# Minibinder variants against the transcriptional repressor SdpR

Target, transcriptional repressor SdpR: MQYKVKMNDVFKAMNDPVRREILKLLRQGDMTAGEISARFDMTAPSISHHLDKLKRAGLVTTIKKGQFVLYSINTTIINDLLEYILTLKK

Starting minibinder: DPIFTEWAEFLIRAFGEGRLDVVDDAIDRKKDRLRSAFDFGNLDGYEIAYLSFSIFVGVQLLQRVRALGGRVTAADSRRVERDLSEERNK

Computed backbone of the complex, before any changes:
Amino acid sequence: MQYKVKMNDVFKAMNDPVRREILKLLRQGDMTAGEISARFDMTAPSISHHLDKLKRAGLVTTIKKGQFVLYSINTTIINDLLEYILTLKK
Amino acid sequence: DPIFTEWAEFLIRAFGEGRLDVVDDAIDRKKDRLRSAFDFGNLDGYEIAYLSFSIFVGVQLLQRVRALGGRVTAADSRRVERDLSEERNK
Repeated sequence: MQYKVKMNDVFKAMNDPVRREILKLLRQGDMTAGEISARFDMTAPSISHHLDKLKRAGLVTTIKKGQFVLYSINTTIINDLLEYILTLKK
Repeated sequence: DPIFTEWAEFLIRAFGEGRLDVVDDAIDRKKDRLRSAFDFGNLDGYEIAYLSFSIFVGVQLLQRVRALGGRVTAADSRRVERDLSEERNK
């Protein structure tokens, strides 16, 4: 029950092409919202909205570095997802 | 995503034909692919989302069909389509 609800939130957050591409970029290294926005033909507020959805689902974390916020992929949630999915009994 | 639609259509057809073994095998292949992609560090965000969601939905439906004695109702079919559509449209 608890894992099913948590996984549904993760699935909802990942069910967007922009957010999936953001996650792909963050696998290569941590990035600021500005660096991520530069990779898309989209407004900065629109990218920030996507990042907020990813953060609320736990898929990314933030580290404040001076005046910048670095986004980092949450490997713990990814590993938890894989363990849950791969061990589902049929 | 058209890939989620194809998975839903596959599940509905296989369950409608009573082919639980085909569903069981398809889930195992998706698990193998997910594990392999993770082991080699080639985690495309799209592939993670598709495989994880497909496995999750497939296992839930297979468990439900087995609990019903291998029969699929029209409500079960509509539930599959609704669940996949809601995840895609969010």

All complex structures, and the binding effects judged from them, were computed rather than measured.

## 1. p.Arg66Asn

The p.Arg66Asn mutation in binder helix 3 left predicted affinity about the same. Arg66 had hydrogen-bonded to the backbone of target Lys90, whereas the shorter asparagine made no persistent contact. That bond appeared dispensable, and the parent sequence was retained.

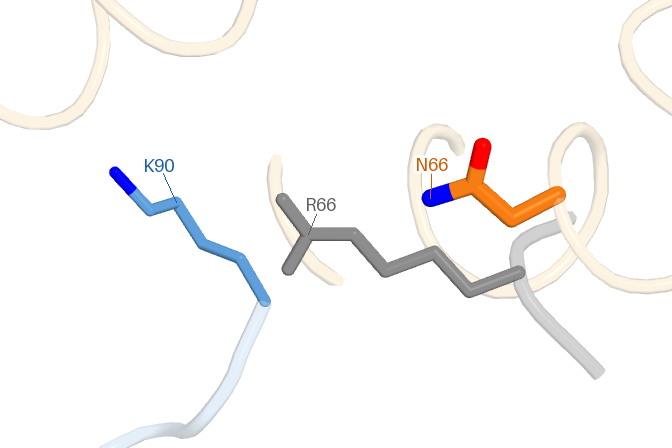
Close-up of p.Arg66Asn, with the old side chain in gray, the new one in orange and target Lys90 in blue. The close-ups each come from a single predicted structure, whose polar contacts are dashed; only those that persist from model to model count as bonds in the text.

## 2. p.Val59Gln

Predicted affinity was lower with p.Val59Gln in helix 3. Val59 had packed against target Leu88 and Lys90, and the variant could not be placed reliably on the target. A polar amide probably suited this nonpolar contact poorly.

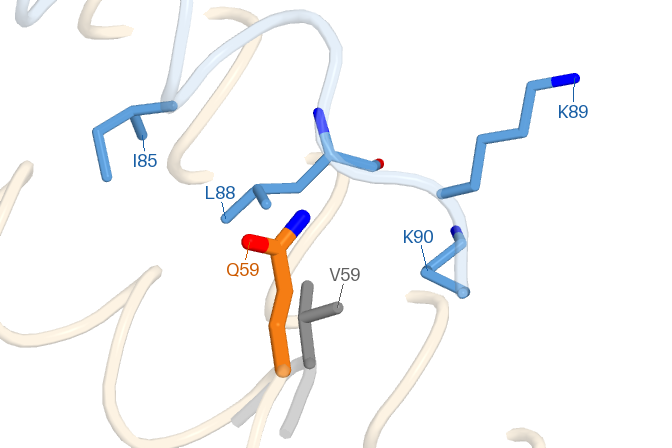
The p.Val59Gln variant overlaid on the parent pose, with target Ile85, Leu88, Lys89 and Lys90.

## 3. p.Val59Tyr

At the same position, p.Val59Tyr was disfavored by the calculation. No dependable binding mode emerged. Glutamine and tyrosine are both larger and more polar than valine, suggesting that the space beside target Leu88 suited a compact hydrophobic residue.

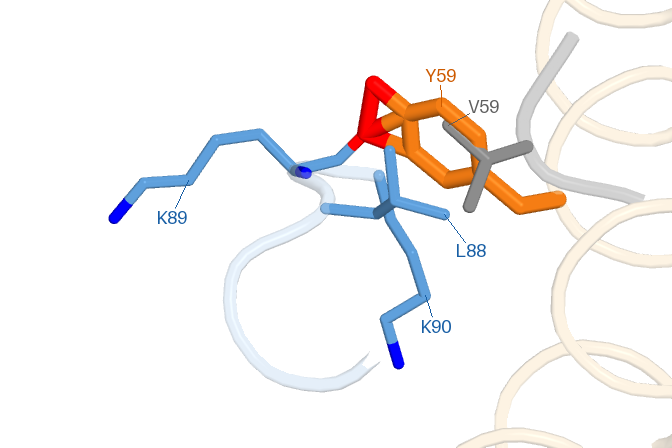
Mutation p.Val59Tyr beside target Leu88, Lys89 and Lys90.

## 4. p.Lys31Ile + p.Tyr46Met

The combination p.Lys31Ile + p.Tyr46Met was predicted to be harmful. In helix 2, binder Lys31 had packed against target Leu86 and hydrogen-bonded to the target backbone at Leu86 and Leu88, bonds that an isoleucine side chain cannot form. In helix 3, binder Tyr46 had rested against target Arg20. The new complex was uncertain, and the two effects could not be separated.

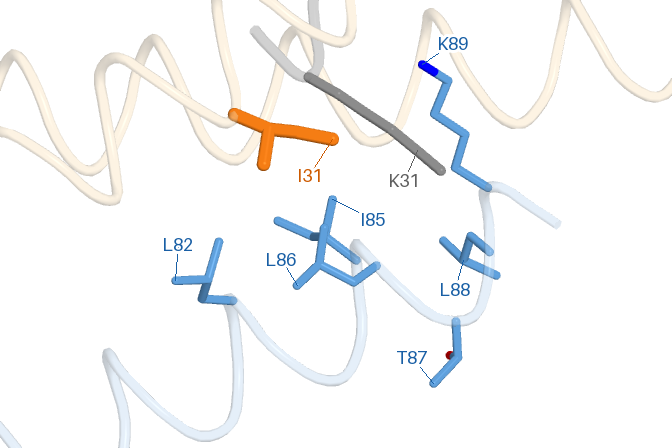
Mutation p.Lys31Ile with target Leu82 and Ile85 through Lys89.

## 5. p.Asp1Trp

At the binder's N-terminus, p.Asp1Trp was predicted to be harmless but offered no advantage and was not kept. A salt bridge to target Arg20 gave way to packing and a hydrogen bond with target Asn15, while binder Glu87 lost its backbone bond to that asparagine. The gains and losses may have canceled.

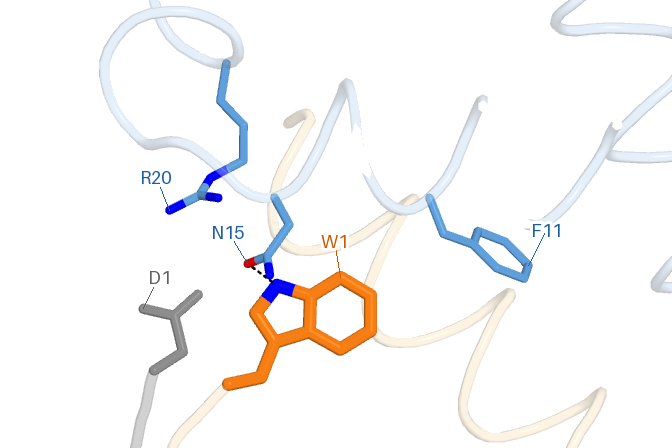
Mutation p.Asp1Trp near target Phe11, Asn15 and Arg20.

## 6. p.Gly41Trp

The loop mutation p.Gly41Trp scored level with the parent sequence, which remained in place. Like glycine, tryptophan only grazed target Arg27, so its large ring apparently found little to pack against. Elsewhere, target Asn15 gained a contact with binder Phe53 and lost its bond to binder Glu87.

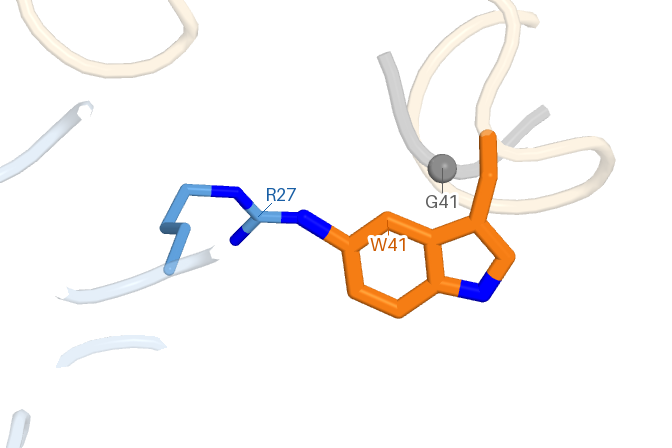
Mutation p.Gly41Trp and target Arg27.

## 7. p.Ile55Tyr

The helix 3 variant p.Ile55Tyr was inferior by the score. Ile55 had made an aliphatic contact with target Ile85, and the modelled complex became unreliable with tyrosine. The longer, hydroxyl-bearing aromatic side chain may not have fitted that space.

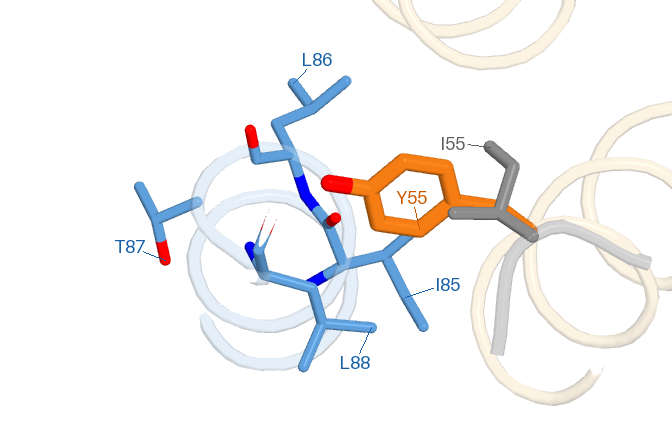
The p.Ile55Tyr variant overlaid on the parent pose, with target Ile85 through Leu88.

## 8. p.Tyr46Glu

With p.Tyr46Glu, predicted affinity was essentially unchanged, and the parent sequence stood. Tyrosine's packing against target Arg20 disappeared, and glutamate found no lasting partner despite its complementary charge. The binder shifted, bringing its Ile48 against target Arg27 and its Phe53 against target Asn15, which may have compensated.

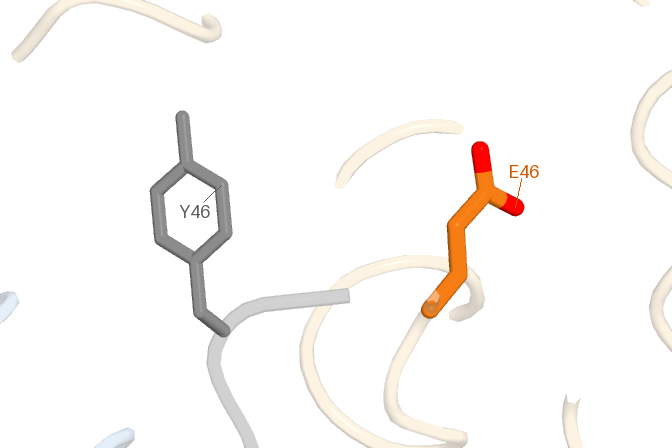
Mutation p.Tyr46Glu, with the parent binder overlaid on the new pose and no target residue near enough to show.

## 9. p.Asp24Glu + p.Lys31Ile

The helix 2 pair p.Asp24Glu + p.Lys31Ile lowered predicted affinity. Binder Asp24 had held target Lys90 through a salt bridge, packing and a backbone hydrogen bond. Glutamate preserved the charge with a longer reach, but the variant's placement was too uncertain to assign contacts. Both variants containing Ile31 were disfavored, which suggested a role for the lysine's bonds to the target backbone, although that mutation was never tested alone.

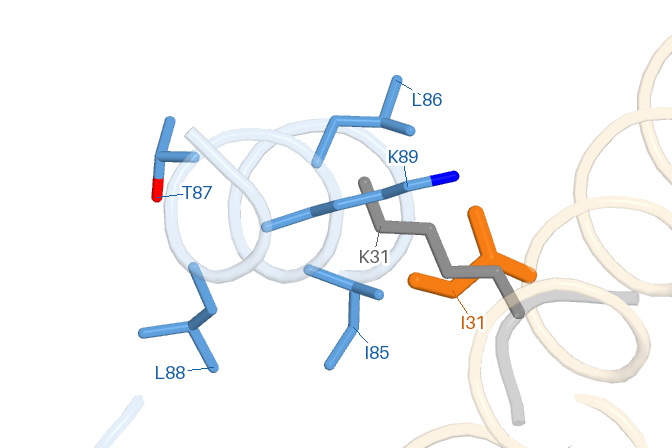
Mutation p.Lys31Ile alongside target Ile85 through Lys89.

## 10. p.Ala49Phe + p.Gln60Tyr

In helix 3, p.Ala49Phe + p.Gln60Tyr was disfavored by the calculation. Binder Ala49 had sat against target Met14 and Arg20, while binder Gln60 had no consistent partner. The variant gave no trustworthy complex. Crowding by phenylalanine was a plausible cause, but an effect of the tyrosine could not be excluded.

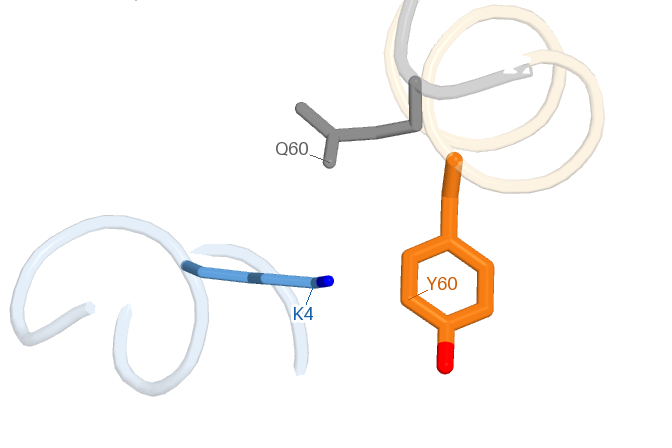
Mutation p.Gln60Tyr overlaid on the parent pose, with target Lys4.

## 11. p.Arg88Leu

Predicted affinity was higher with p.Arg88Leu in helix 4, and this variant became the parent sequence. Arginine had only brushed target Asn15, and leucine was similarly peripheral to target Asn8 and Lys12, so direct contacts did not explain the gain. Reduced repulsion may have contributed, since a positive charge was removed and binder Lys90 no longer lay near target Lys12. However, that lysine pair had also separated in variants 1 and 6 without benefit.

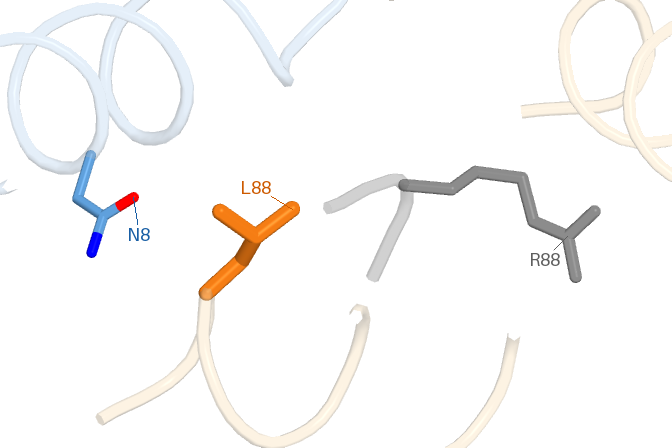
Mutation p.Arg88Leu near target Asn8, with the preceding binder overlaid on the new pose.

## 12. p.Asp28Gly

The helix 2 mutation p.Asp28Gly was predicted to be harmful. Asp28 had formed a salt bridge with target Lys90, which glycine scarcely reached. Loss of the charge pair was the likely cause, and glycine may also have destabilized the helix.

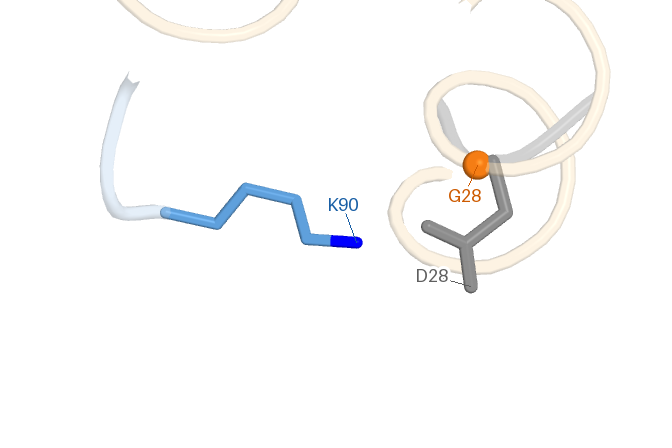
Mutation p.Asp28Gly opposite target Lys90.

## 13. p.Phe4Tyr + p.Phe38Arg

The variant p.Phe4Tyr + p.Phe38Arg was superior by the score, and both mutations were carried forward. In binder helix 1, Tyr4 made only marginal contact with target Asn15, as phenylalanine had. In helix 2, Arg38 preserved the packing against target Leu82, presumably through its aliphatic stem. Elsewhere, binder Gln63 regained its packing against target Lys90, and binder Leu88 formed a backbone hydrogen bond with target Asn15. These indirect changes may have helped, but neither mutation could be credited individually.

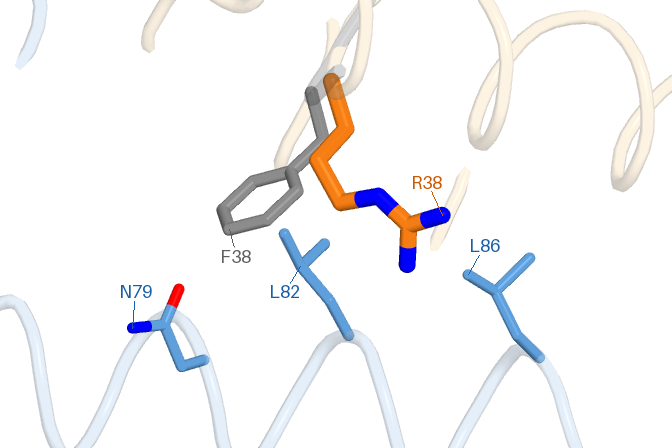
Mutation p.Phe38Arg with target Asn79, Leu82 and Leu86.

## 14. p.Asp1Leu + p.Phe56Leu

For p.Asp1Leu + p.Phe56Leu, predicted affinity fell below that of the parent sequence. Binder Leu1 lost the salt bridge to target Arg20 and only skimmed target Asn15. In helix 3, Phe56 had packed against target Phe11 and Tyr84, whereas leucine met target Phe11 and Leu88. The decline could have reflected lost aromatic packing, or loss of the salt bridge without the replacement contacts that tryptophan had supplied in variant 5.

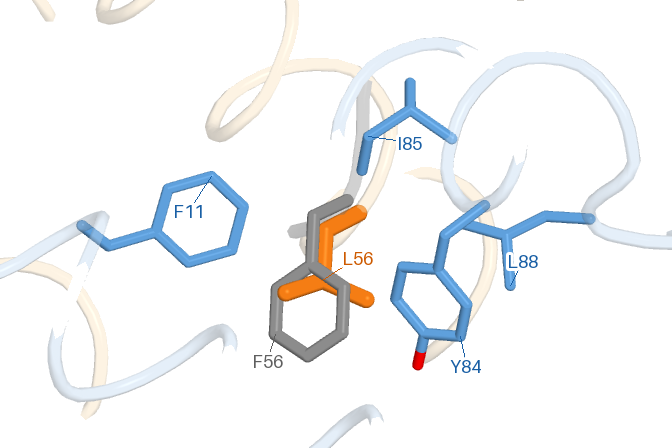
Mutation p.Phe56Leu among target Phe11, Tyr84, Ile85 and Leu88.

## 15. p.Phe53Tyr

The p.Phe53Tyr mutation in helix 3 was strongly disfavored by the calculation. Phe53 had packed against target Phe11, but tyrosine hardly engaged it, and the backbone bond between binder Leu88 and target Asn15 was lost. The added hydroxyl probably lacked room or a polar partner, displacing the ring.

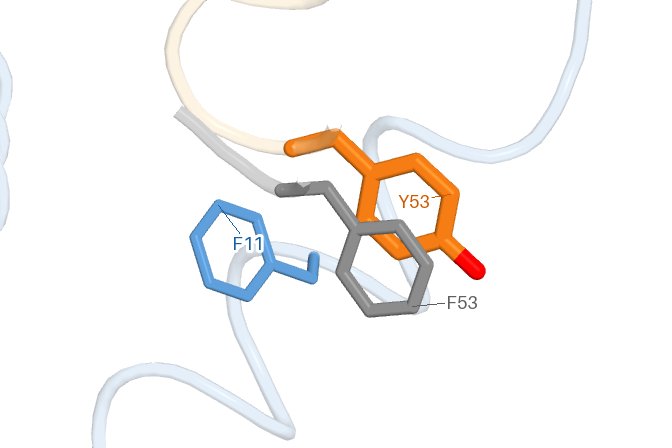
Mutation p.Phe53Tyr next to target Phe11.

## 16. p.Gly45Ala

With p.Gly45Ala in helix 3, predicted affinity was much higher, and the variant became the parent sequence. Glycine had made only glancing contact with target Arg20, Leu23 and Lys24, whereas alanine packed against target Ile78. The methyl group probably filled a small hydrophobic space and may have steadied the helix.

Other contacts changed too. Binder Tyr4 gained packing and a hydrogen bond with target Asn15, and target Arg27 exchanged a backbone bond with binder Leu43 for a salt bridge with binder Asp44. Binder Asp24 lost its backbone bond to target Lys90, and binder Lys31 stopped packing against target Leu86, but the gains apparently outweighed these losses.

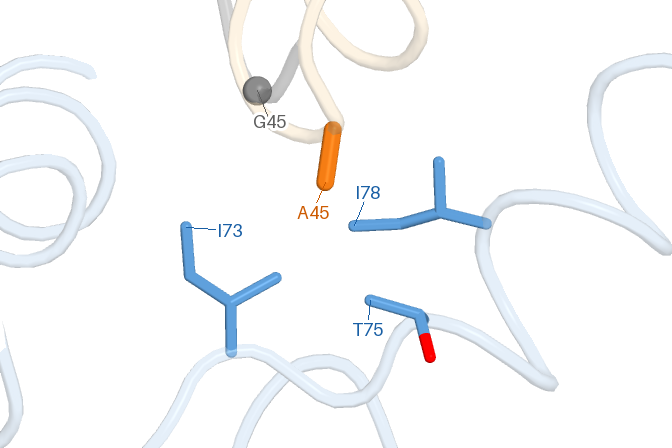
Mutation p.Gly45Ala with target Ile73, Thr75 and Ile78, the preceding binder overlaid on the new pose.

## 17. p.Ser85Gln

In helix 4, p.Ser85Gln was neutral by the score and was not adopted. Ser85 had made side-chain and backbone hydrogen bonds with target Asn15, while glutamine kept only a faint contact. Those bonds seemed to contribute little, perhaps because other binder residues also engaged this asparagine.

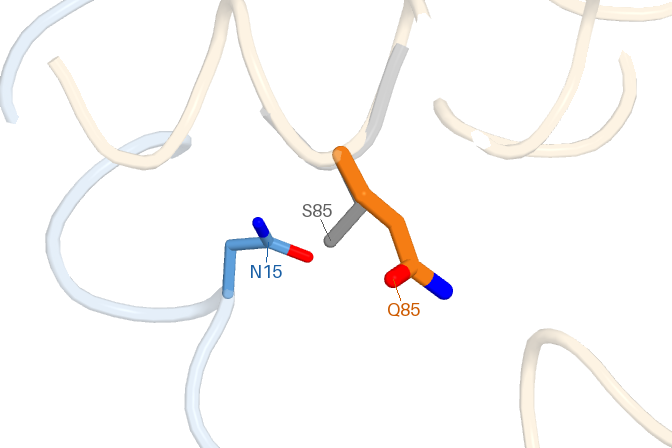
Mutation p.Ser85Gln beside target Asn15.

## Final design and target preferences

Variant 16 was the best design, combining p.Phe4Tyr + p.Phe38Arg + p.Gly45Ala + p.Arg88Leu. Its interface was modelled with confidence, and its predicted affinity was far higher than that of the starting minibinder.

Final sequence: DPIYTEWAEFLIRAFGEGRLDVVDDAIDRKKDRLRSARDFGNLDAYEIAYLSFSIFVGVQLLQRVRALGGRVTAADSRRVERDLSEELNK

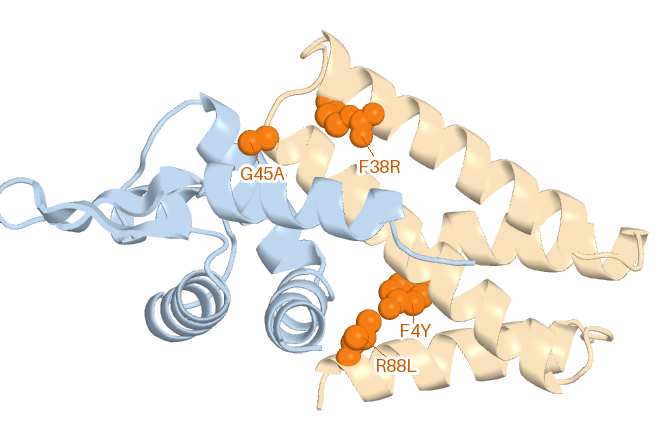
The final complex, with the target in pale blue, the binder in pale orange and the side chains that differ from the start as orange spheres.

The predictions favored a closely fitted, largely nonpolar face on binder helix 3. It placed small side chains, Ala45 and Ala49, against target Ile78, phenylalanines 53 and 56 against target Phe11, and branched aliphatic residues, Ile55 and Val59, against target Ile85 and Leu88, respectively. Single mutations supported the choices at positions 45, 53, 55 and 59, whereas the evidence at 49 and 56 came from paired changes.

Around this face, the calculation favored acidic partners for the target's basic residues, most clearly binder Asp28 for target Lys90. The final model also paired binder Asp24 with that lysine, and binder Asp44 and Glu47 with target Arg27. Leucine was preferred to arginine at binder position 88, and binder Tyr4 and Arg38 were favored together. Binder positions 1, 41, 46, 66 and 85 each tolerated a substitution without benefit.

The predictions argued against larger, more polar side chains at binder positions 55 and 59, a ring hydroxyl at 53, glycine at 28 or 45 and, less certainly, replacement of Lys31.